# A nanobody against a transcriptional regulator

The target is a transcriptional regulator, or possibly one domain of it. Its binding site combines an exposed strand with neighboring helices and loops.

Target sequence: MSDVVKVVIGDRLGKGQAVARGVEAAGGVAILIPGMAADLRVGDVMHSEQADLGIAFCGSGGAGALMAANKYGYKVEHHLRSVEAGVTALRNGARVLGFGFLDTEELGRRLVEEYRRLKAEGKT

Starting nanobody sequence: QVQLVESGGGLVQAGGSLRLSCAASGLTFSTYNMGWFRQAPGKEREFVAAITVSGNTEYADSVKGRFTISRDNSKNTQYLQMNSLKPEDTAVYYCAATRYYSLSDESSYAYWGQGTQVTVSS

Modelled complex:
């Protein structure tokens, strides 16, 4: 049974570790992209690894790099400031999510749980 | 505790083949990207091959076309099939595991095996 949620996480500046633990705690798979250009690579890695979600922790200059994921048809939402905003973005069809902060286990857990719920409802 | 245990090394004549195995325990094997590195005497350790959680592969230029990496998640094991071996392939071969998508960068690998010796004679 292959319904495990796979999440690509941009780990620029060491951000992404707590969200990765949250993804794994919810039964998902976390794939980390290191380095200062991590945000640019999120869409490419999602595509090559057939991942369900992408998460990045954007600074003021990171939003444009996340838009590179649009070439694969991924809807990108950035400047997300809460877990609830991230969950809402998923419900609105976004699959690449940019947070200015919020590298937390709760975020990772909640996003995997919500994606799993959407998948069960046929909305992915 | 995580353990990676390599096996299958040995002495082989140039042109021959060997298959290395790496059995993993103490981790959820299917969630890791797996790699092989090697170190010849007096040289720095170098990337050989890697396989991602989805099965995509990457190879060092020096081994492309001769080596094949694979994994069997049901056995928590990855493999390196080494064909057309050359004396310059002589090295200790190390199994490694990472969650990072930086497959040729040894610093991204969190877990390492003890290594297995491969010696290719002319």

Numbering runs sequentially along each chain, without an antibody scheme. All structures and binding outcomes here are predictions from modeled complexes, not measurements.

The target's strand offers hydrophobic Val29, Ile31 and Leu32, with Pro34 just beyond. Around them lie polar Gln17 and Ser48 and acidic Asp11, Glu24 and Glu49. The nanobody meets this surface with its three binding loops, CDR1, CDR2 and CDR3. Each mutant is made from, and compared with, the best design so far, called the baseline.

## The loops around the target's strand

In CDR3, Arg99 forms a salt bridge with target Glu24 and pairs backbones with Leu32, while Ser102 rests against target Pro34. Does mutating arginine 99 to lysine and serine 102 to alanine raise binding?

It does in the prediction, and both mutations enter the baseline. Lys99 keeps the salt bridge and backbone bond, and Ala102 still meets target Pro34. Alanine may suit that nonpolar ring, but such similar contacts do not explain the gain.

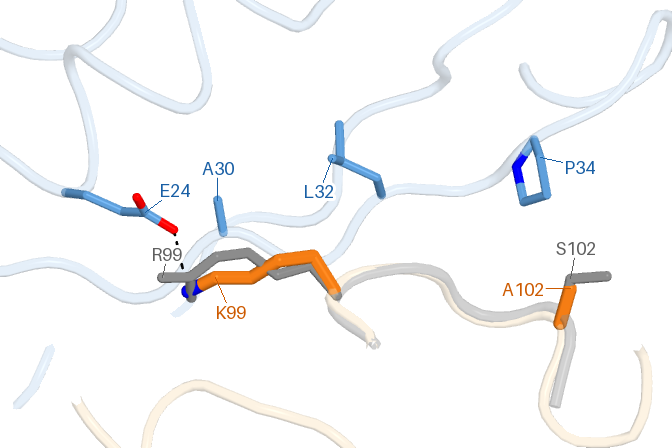
Arginine 99 to lysine and serine 102 to alanine, with old side chains gray, new ones orange, and target Glu24, Leu32 and Pro34 blue. Only one of the repeated predictions is pictured each time, with dashes for its possible hydrogen bonds; the text follows the consensus of the predictions, so the two can differ.

Asn33 in CDR1 has no stable target contact, while Asn56 in CDR2 hydrogen-bonds to target Glu49 and the Ser48 backbone. Would asparagine 33 to methionine with asparagine 56 to threonine be worth keeping?

Yes, predicted binding improves, and both are carried forward. Met33 reaches target Ile31, and Thr56 retains only the bond to Glu49. Added hydrophobic contact may outweigh the lost bond, though neither mutation is tested alone.

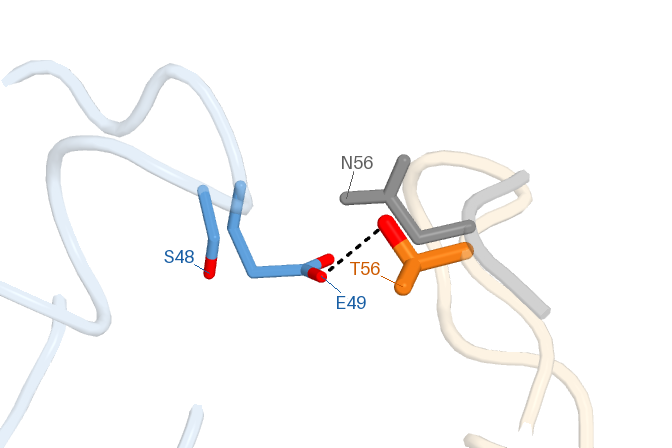
Asparagine 56 to threonine beside target Ser48 and Glu49.

Val53 in CDR2 sits against target Val29 and Ile31. Tyr101 in CDR3 lies across target Ile31, Val45 and Glu49, bonding to Ser48 and Glu49 through its hydroxyl and to Leu32 and Arg41 through its backbone. Which way would binding move with valine 53 to alanine and tyrosine 101 to phenylalanine?

Sharply downward, the model predicts. Phe101 loses only the hydroxyl's bonds, but Ala53 leaves the hydrophobic patch and merely grazes target Glu49. Binder Met33 also loses its contact, and Ser54 its backbone bond. Alanine may be too small to seat this loop.

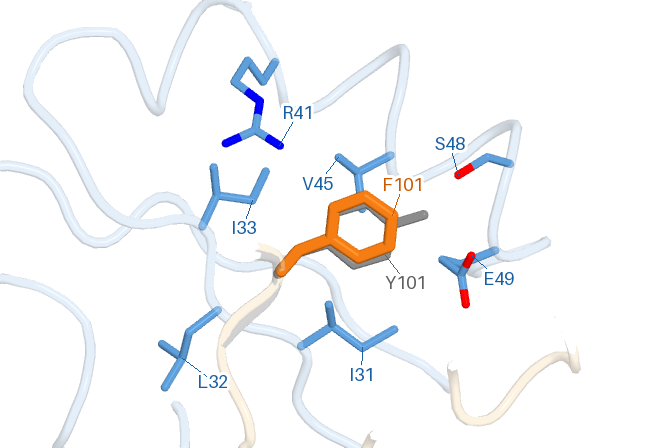
Tyrosine 101 to phenylalanine among target Ile31, Val45, Ser48 and Glu49.

## CDR3 and neighboring CDR1

Next to Tyr101, Tyr100 hydrogen-bonds to target Asp11 and Gln17 and lies against Asp11, Leu32 and Pro34. Does a mutant with tyrosine 100 to aspartate and tyrosine 101 to phenylalanine bind less or more avidly than the baseline?

Far less avidly, by prediction. No reliable binding pose emerges, so the new contacts are unknown. Replacing a ring with a negative charge near target Asp11 is a plausible cause.

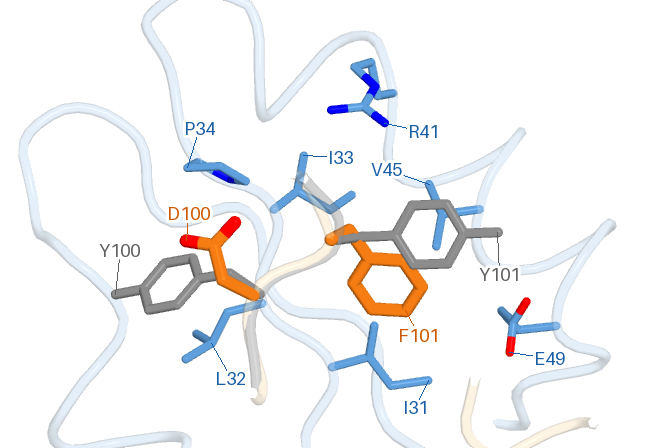
Tyrosine 100 to aspartate and tyrosine 101 to phenylalanine, overlaid on the baseline pose near target Ile31, Pro34 and Glu49.

The same two tyrosines span the target from Asp11 to Glu49. Do tyrosine 100 to glutamate and tyrosine 101 to methionine give better affinity?

No, computed affinity is much poorer. Met101 preserves the packing and backbone bonds, though not the hydroxyl's bonds. Glu100 keeps only target Pro34 and sits close to Asp11, which probably repels it. Binder Met33 and Thr56 lose their contacts too.

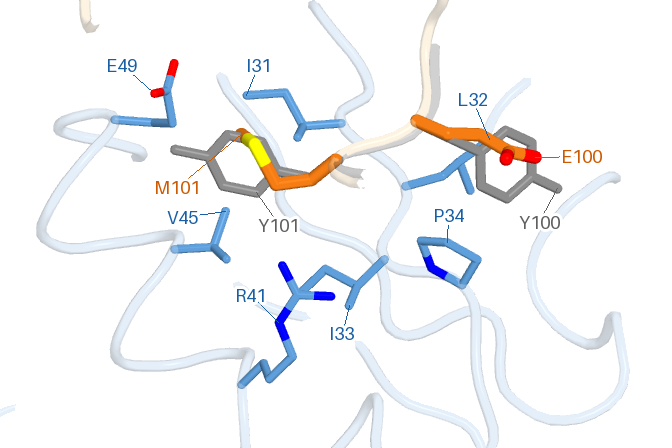
Tyrosine 100 to glutamate and tyrosine 101 to methionine near target Ile31, Pro34, Val45 and Glu49.

Met33 touches target Ile31, and Lys99 pairs its charge with target Glu24. Does changing methionine 33 to asparagine and lysine 99 to histidine strengthen binding?

It doesn't; predicted binding falls steeply, and the model cannot place the nanobody with confidence. Earlier designs dock with Asn33, so suspicion falls on histidine, which is shorter than lysine and mostly uncharged.

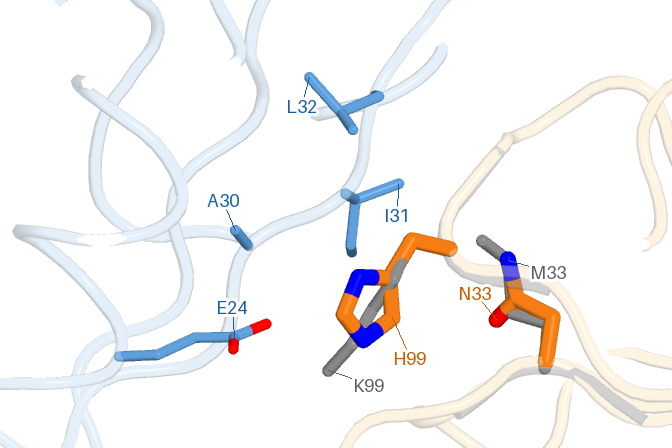
Methionine 33 to asparagine and lysine 99 to histidine with target Glu24, Ile31 and Leu32.

The rings of Tyr100 and Tyr101 cover target Leu32 and Ile31, respectively. Would tyrosine 100 to asparagine with tyrosine 101 to glycine be worth adopting?

No, modeled binding declines greatly, and the pose is uncertain. Removing both rings probably strips away much of the contact surface, and glycine may also loosen the backbone that pairs with the target's strand.

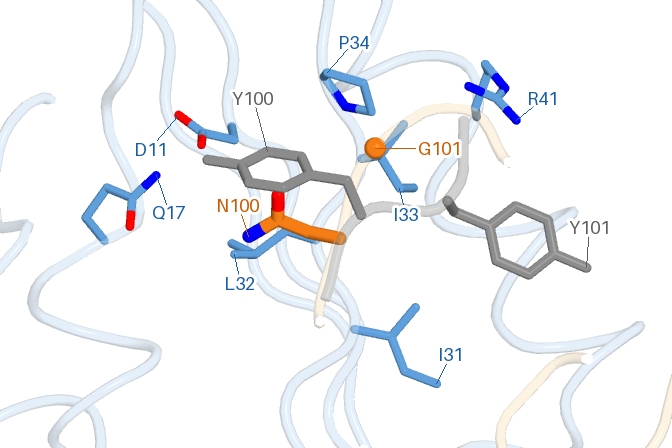
Tyrosine 100 to asparagine and tyrosine 101 to glycine, overlaid on the baseline pose near target Asp11, Gln17, Ile31 and Leu32.

Thr31 in CDR1 leans on target Val29, while Lys99 bridges to target Glu24. If the baseline acquires threonine 31 to isoleucine and lysine 99 to leucine, where does binding go?

Far downward, in the prediction. There is no dependable pose to inspect, but leucine cannot form a salt bridge, so leaving target Glu24 unpaired is a likely contributor.

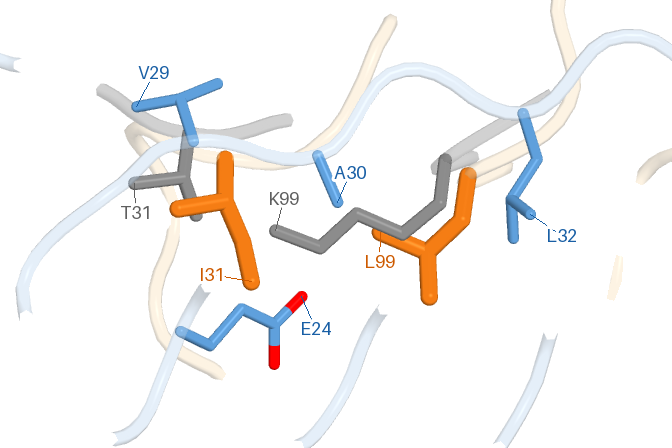
Threonine 31 to isoleucine and lysine 99 to leucine with target Glu24, Val29 and Leu32.

## CDR2, the tyrosines and the rim

In CDR2, Thr52 touches and hydrogen-bonds to target Glu49, and Val53 covers target Val29 and Ile31. Is binding tighter or looser with threonine 52 to leucine and valine 53 to proline?

Much looser, as modeled. Leu52 touches target Glu49 without bonding, and Pro53 makes no lasting contact. Binder Ser54, Thr56 and Tyr101 each lose an interaction, suggesting that the pair disturbs how the loops sit.

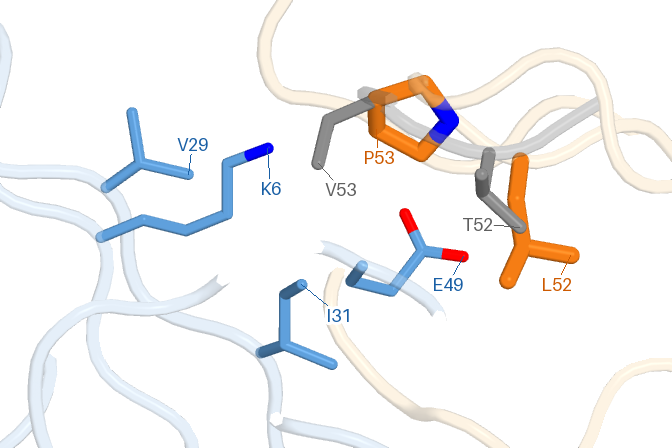
Threonine 52 to leucine and valine 53 to proline near target Val29, Ile31 and Glu49.

Ser54 in CDR2 holds target Glu49 through both backbone and side chain, and the Tyr101 hydroxyl bonds to target Ser48 and Glu49. Do serine 54 to arginine and tyrosine 101 to phenylalanine improve affinity?

No, predicted affinity is about equal, and the baseline stays. Arg54 gives up the bonds to target Glu49 and gains one to Gln50, while approaching the like charge of Lys6. Phe101 keeps the ring contacts and the pairing with target Leu32. Either the hydroxyl is dispensable or arginine compensates for it, which hints that Ala53 is the larger problem in the earlier mutant combining it with Phe101.

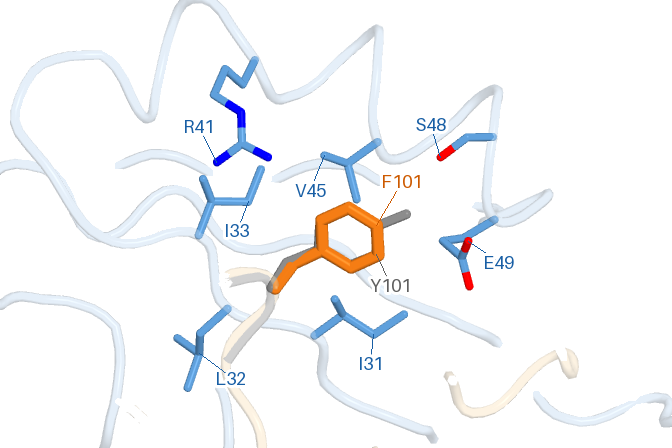
Tyrosine 101 to phenylalanine beside target Ile31, Arg41, Ser48 and Glu49.

Ser30 in CDR1 has no regular partner, whereas Tyr100 bonds to target Asp11 and Gln17. Does serine 30 to aspartate with tyrosine 100 to leucine raise binding?

It doesn't; it lowers computed binding greatly. Asp30 finds no partner either, and binder Thr31 loses target Val29. Leu100 still meets target Leu32 and Pro34 but makes no hydrogen bonds, suggesting that hydrophobic contact alone is insufficient here.

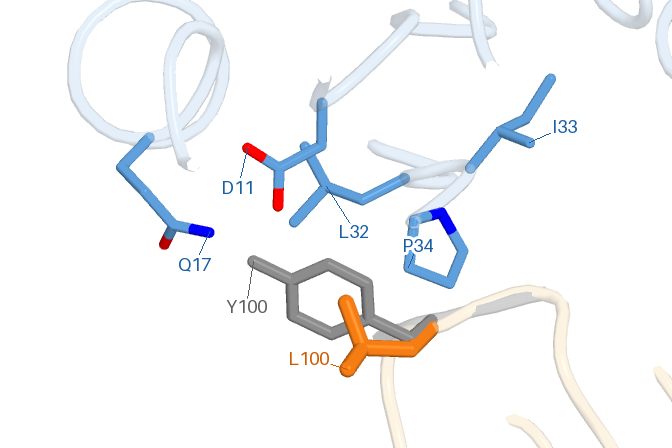
Tyrosine 100 to leucine among target Asp11, Gln17, Leu32 and Pro34.

Ser30 remains unengaged in the baseline, and Val53 rests on target Val29 and Ile31. Would serine 30 to phenylalanine with valine 53 to leucine be worth keeping?

Yes, binding is predicted to improve, and both join the baseline. Phe30 reaches target Val4. Leu53 contacts target Lys6 and Ile31 and adds a backbone bond to Glu49. The longer reach of either side chain may explain the gain, which comes even though binder Met33 and Thr56 lose their contacts.

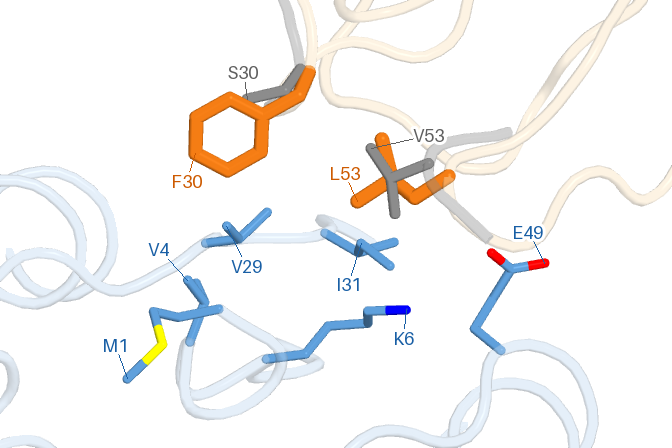
Serine 30 to phenylalanine and valine 53 to leucine with target Val4, Lys6, Ile31 and Glu49.

Ser54 still bonds to target Glu49, and Tyr100 to target Asp11 and Gln17. Which direction would binding take with serine 54 to lysine and tyrosine 100 to glycine?

Steeply downward, the model suggests. Lys54 keeps the backbone bond to target Glu49 and bonds to Gln50, and binder Phe30 picks up target Met1. Gly100, however, only brushes target Leu32. Losing the tyrosine probably outweighs these additions.

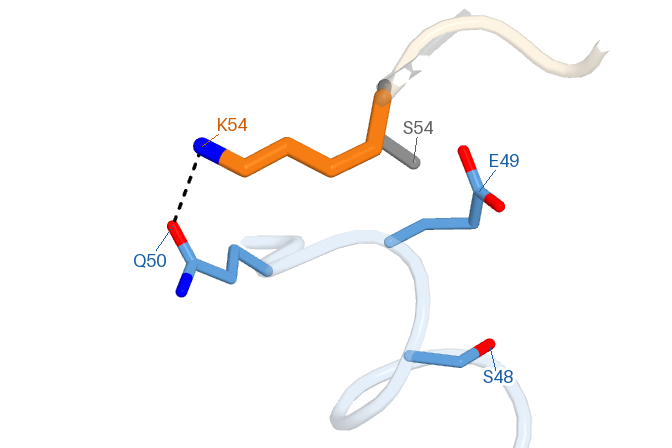
Serine 54 to lysine beside target Ser48, Glu49 and Gln50.

Starting from those same Ser54 and Tyr100 contacts, does a mutant with serine 54 to histidine and tyrosine 100 to alanine bind less or more avidly?

Less avidly, by prediction. His54 engages target Glu49 and Gln50 much as lysine does, while Ala100 scarcely reaches target Leu32. The missing tyrosine is again the likely cost, although the contacts do not explain why this drop is milder.

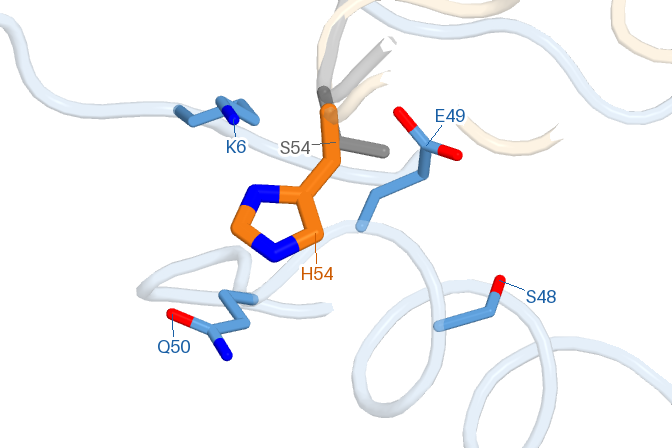
Serine 54 to histidine near target Lys6, Glu49 and Gln50.

## Along the strand and its flanking helices

Lys99 holds target Glu24 and the Leu32 backbone, and Ala102 touches target Pro34. Do lysine 99 to isoleucine and alanine 102 to valine give better affinity than the baseline has?

No, expected affinity is far poorer. Ile99 keeps the backbone bond and lies against target Leu32, and Val102 still meets target Pro34. The salt bridge is the evident loss, which supports a need for positive charge at position 99.

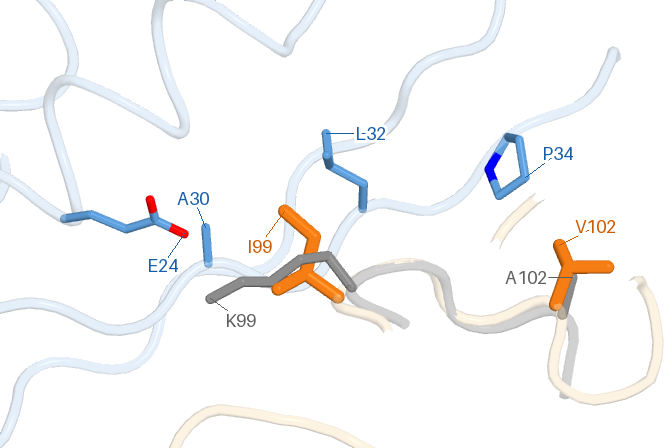
Lysine 99 to isoleucine and alanine 102 to valine with target Glu24, Leu32 and Pro34.

Thr31 contacts target Val29, while Leu53 engages target Lys6, Ile31 and Glu49. Does threonine 31 to proline with leucine 53 to isoleucine increase binding?

It doesn't; modeled binding falls. Pro31 keeps target Val29, and binder Met33 regains target Ile31. Ile53 also touches Ile31 but loses target Lys6 and the backbone bond to Glu49. Branching close to the backbone may fit less well here, or proline may constrain CDR1.

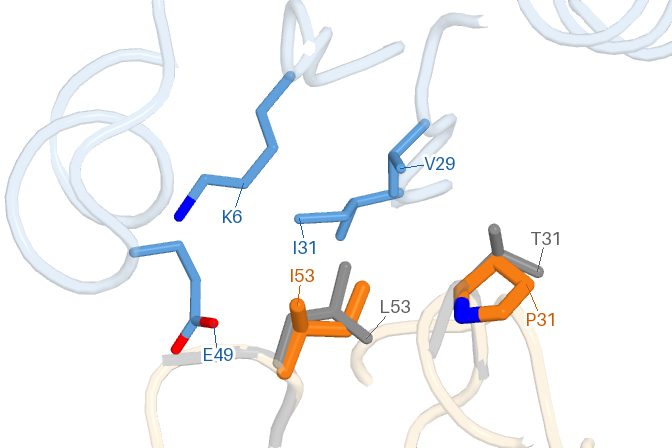
Threonine 31 to proline and leucine 53 to isoleucine near target Lys6, Val29, Ile31 and Glu49.

Thr31 sits on target Val29, and Tyr101 spreads over target Ile31, Val45 and Glu49. Would threonine 31 to valine with tyrosine 101 to aspartate be worth adopting?

No, predicted binding declines. Val31 retains its contact. Asp101 keeps the backbone bonds and target Val45, and even gains a salt bridge with Arg41, but loses Ile31, Ser48 and Glu49. The new charge pair apparently cannot replace the tyrosine's broad coverage.

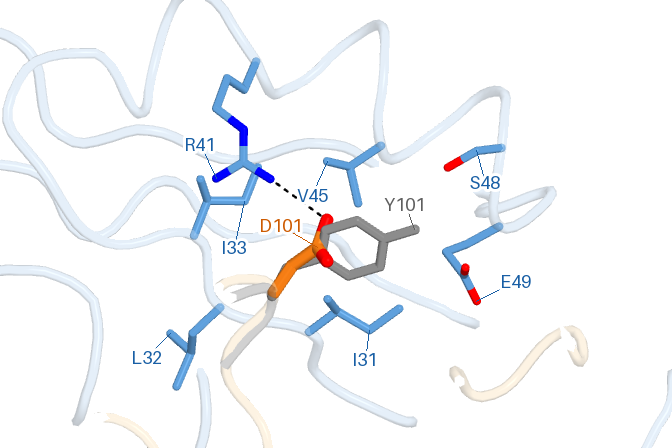
Tyrosine 101 to aspartate among target Ile31, Arg41, Val45 and Glu49.

## The whole interface

The best design carries serine 30 to phenylalanine, asparagine 33 to methionine, valine 53 to leucine, asparagine 56 to threonine, arginine 99 to lysine and serine 102 to alanine. It is predicted to bind far better than the starting nanobody, with a confidently modeled interface.

Final sequence: QVQLVESGGGLVQAGGSLRLSCAASGLTFFTYMMGWFRQAPGKEREFVAAITLSGTTEYADSVKGRFTISRDNSKNTQYLQMNSLKPEDTAVYYCAATKYYALSDESSYAYWGQGTQVTVSS

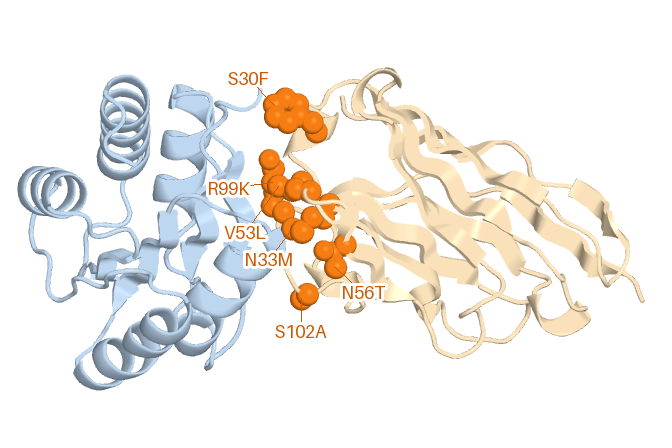
The final complex, with the target pale blue, the nanobody pale orange and side chains that differ from the start as orange spheres.

The predictions favor a CDR3 that pairs its backbone with target Leu32 through positions 99 and 101. They favor a positive charge at 99 facing target Glu24, and tyrosine at 100 for both ring contact and hydrogen bonds to target Asp11 and Gln17. Position 101 appears to want an aromatic ring over target Ile31 and Val45, with the hydroxyl less clearly needed, and a small residue serves at 102.

In CDR2, the favored arrangement places leucine at 53 against target Ile31, between hydrogen-bond donors at 52 and 54 that face target Glu49. In CDR1, phenylalanine at 30 extends the interface to target Val4. Because the mutations come in pairs, these individual preferences remain inferences. The predictions argue against removing the charge at 99, replacing Tyr100, giving up the ring at 101, or placing alanine or proline at 53.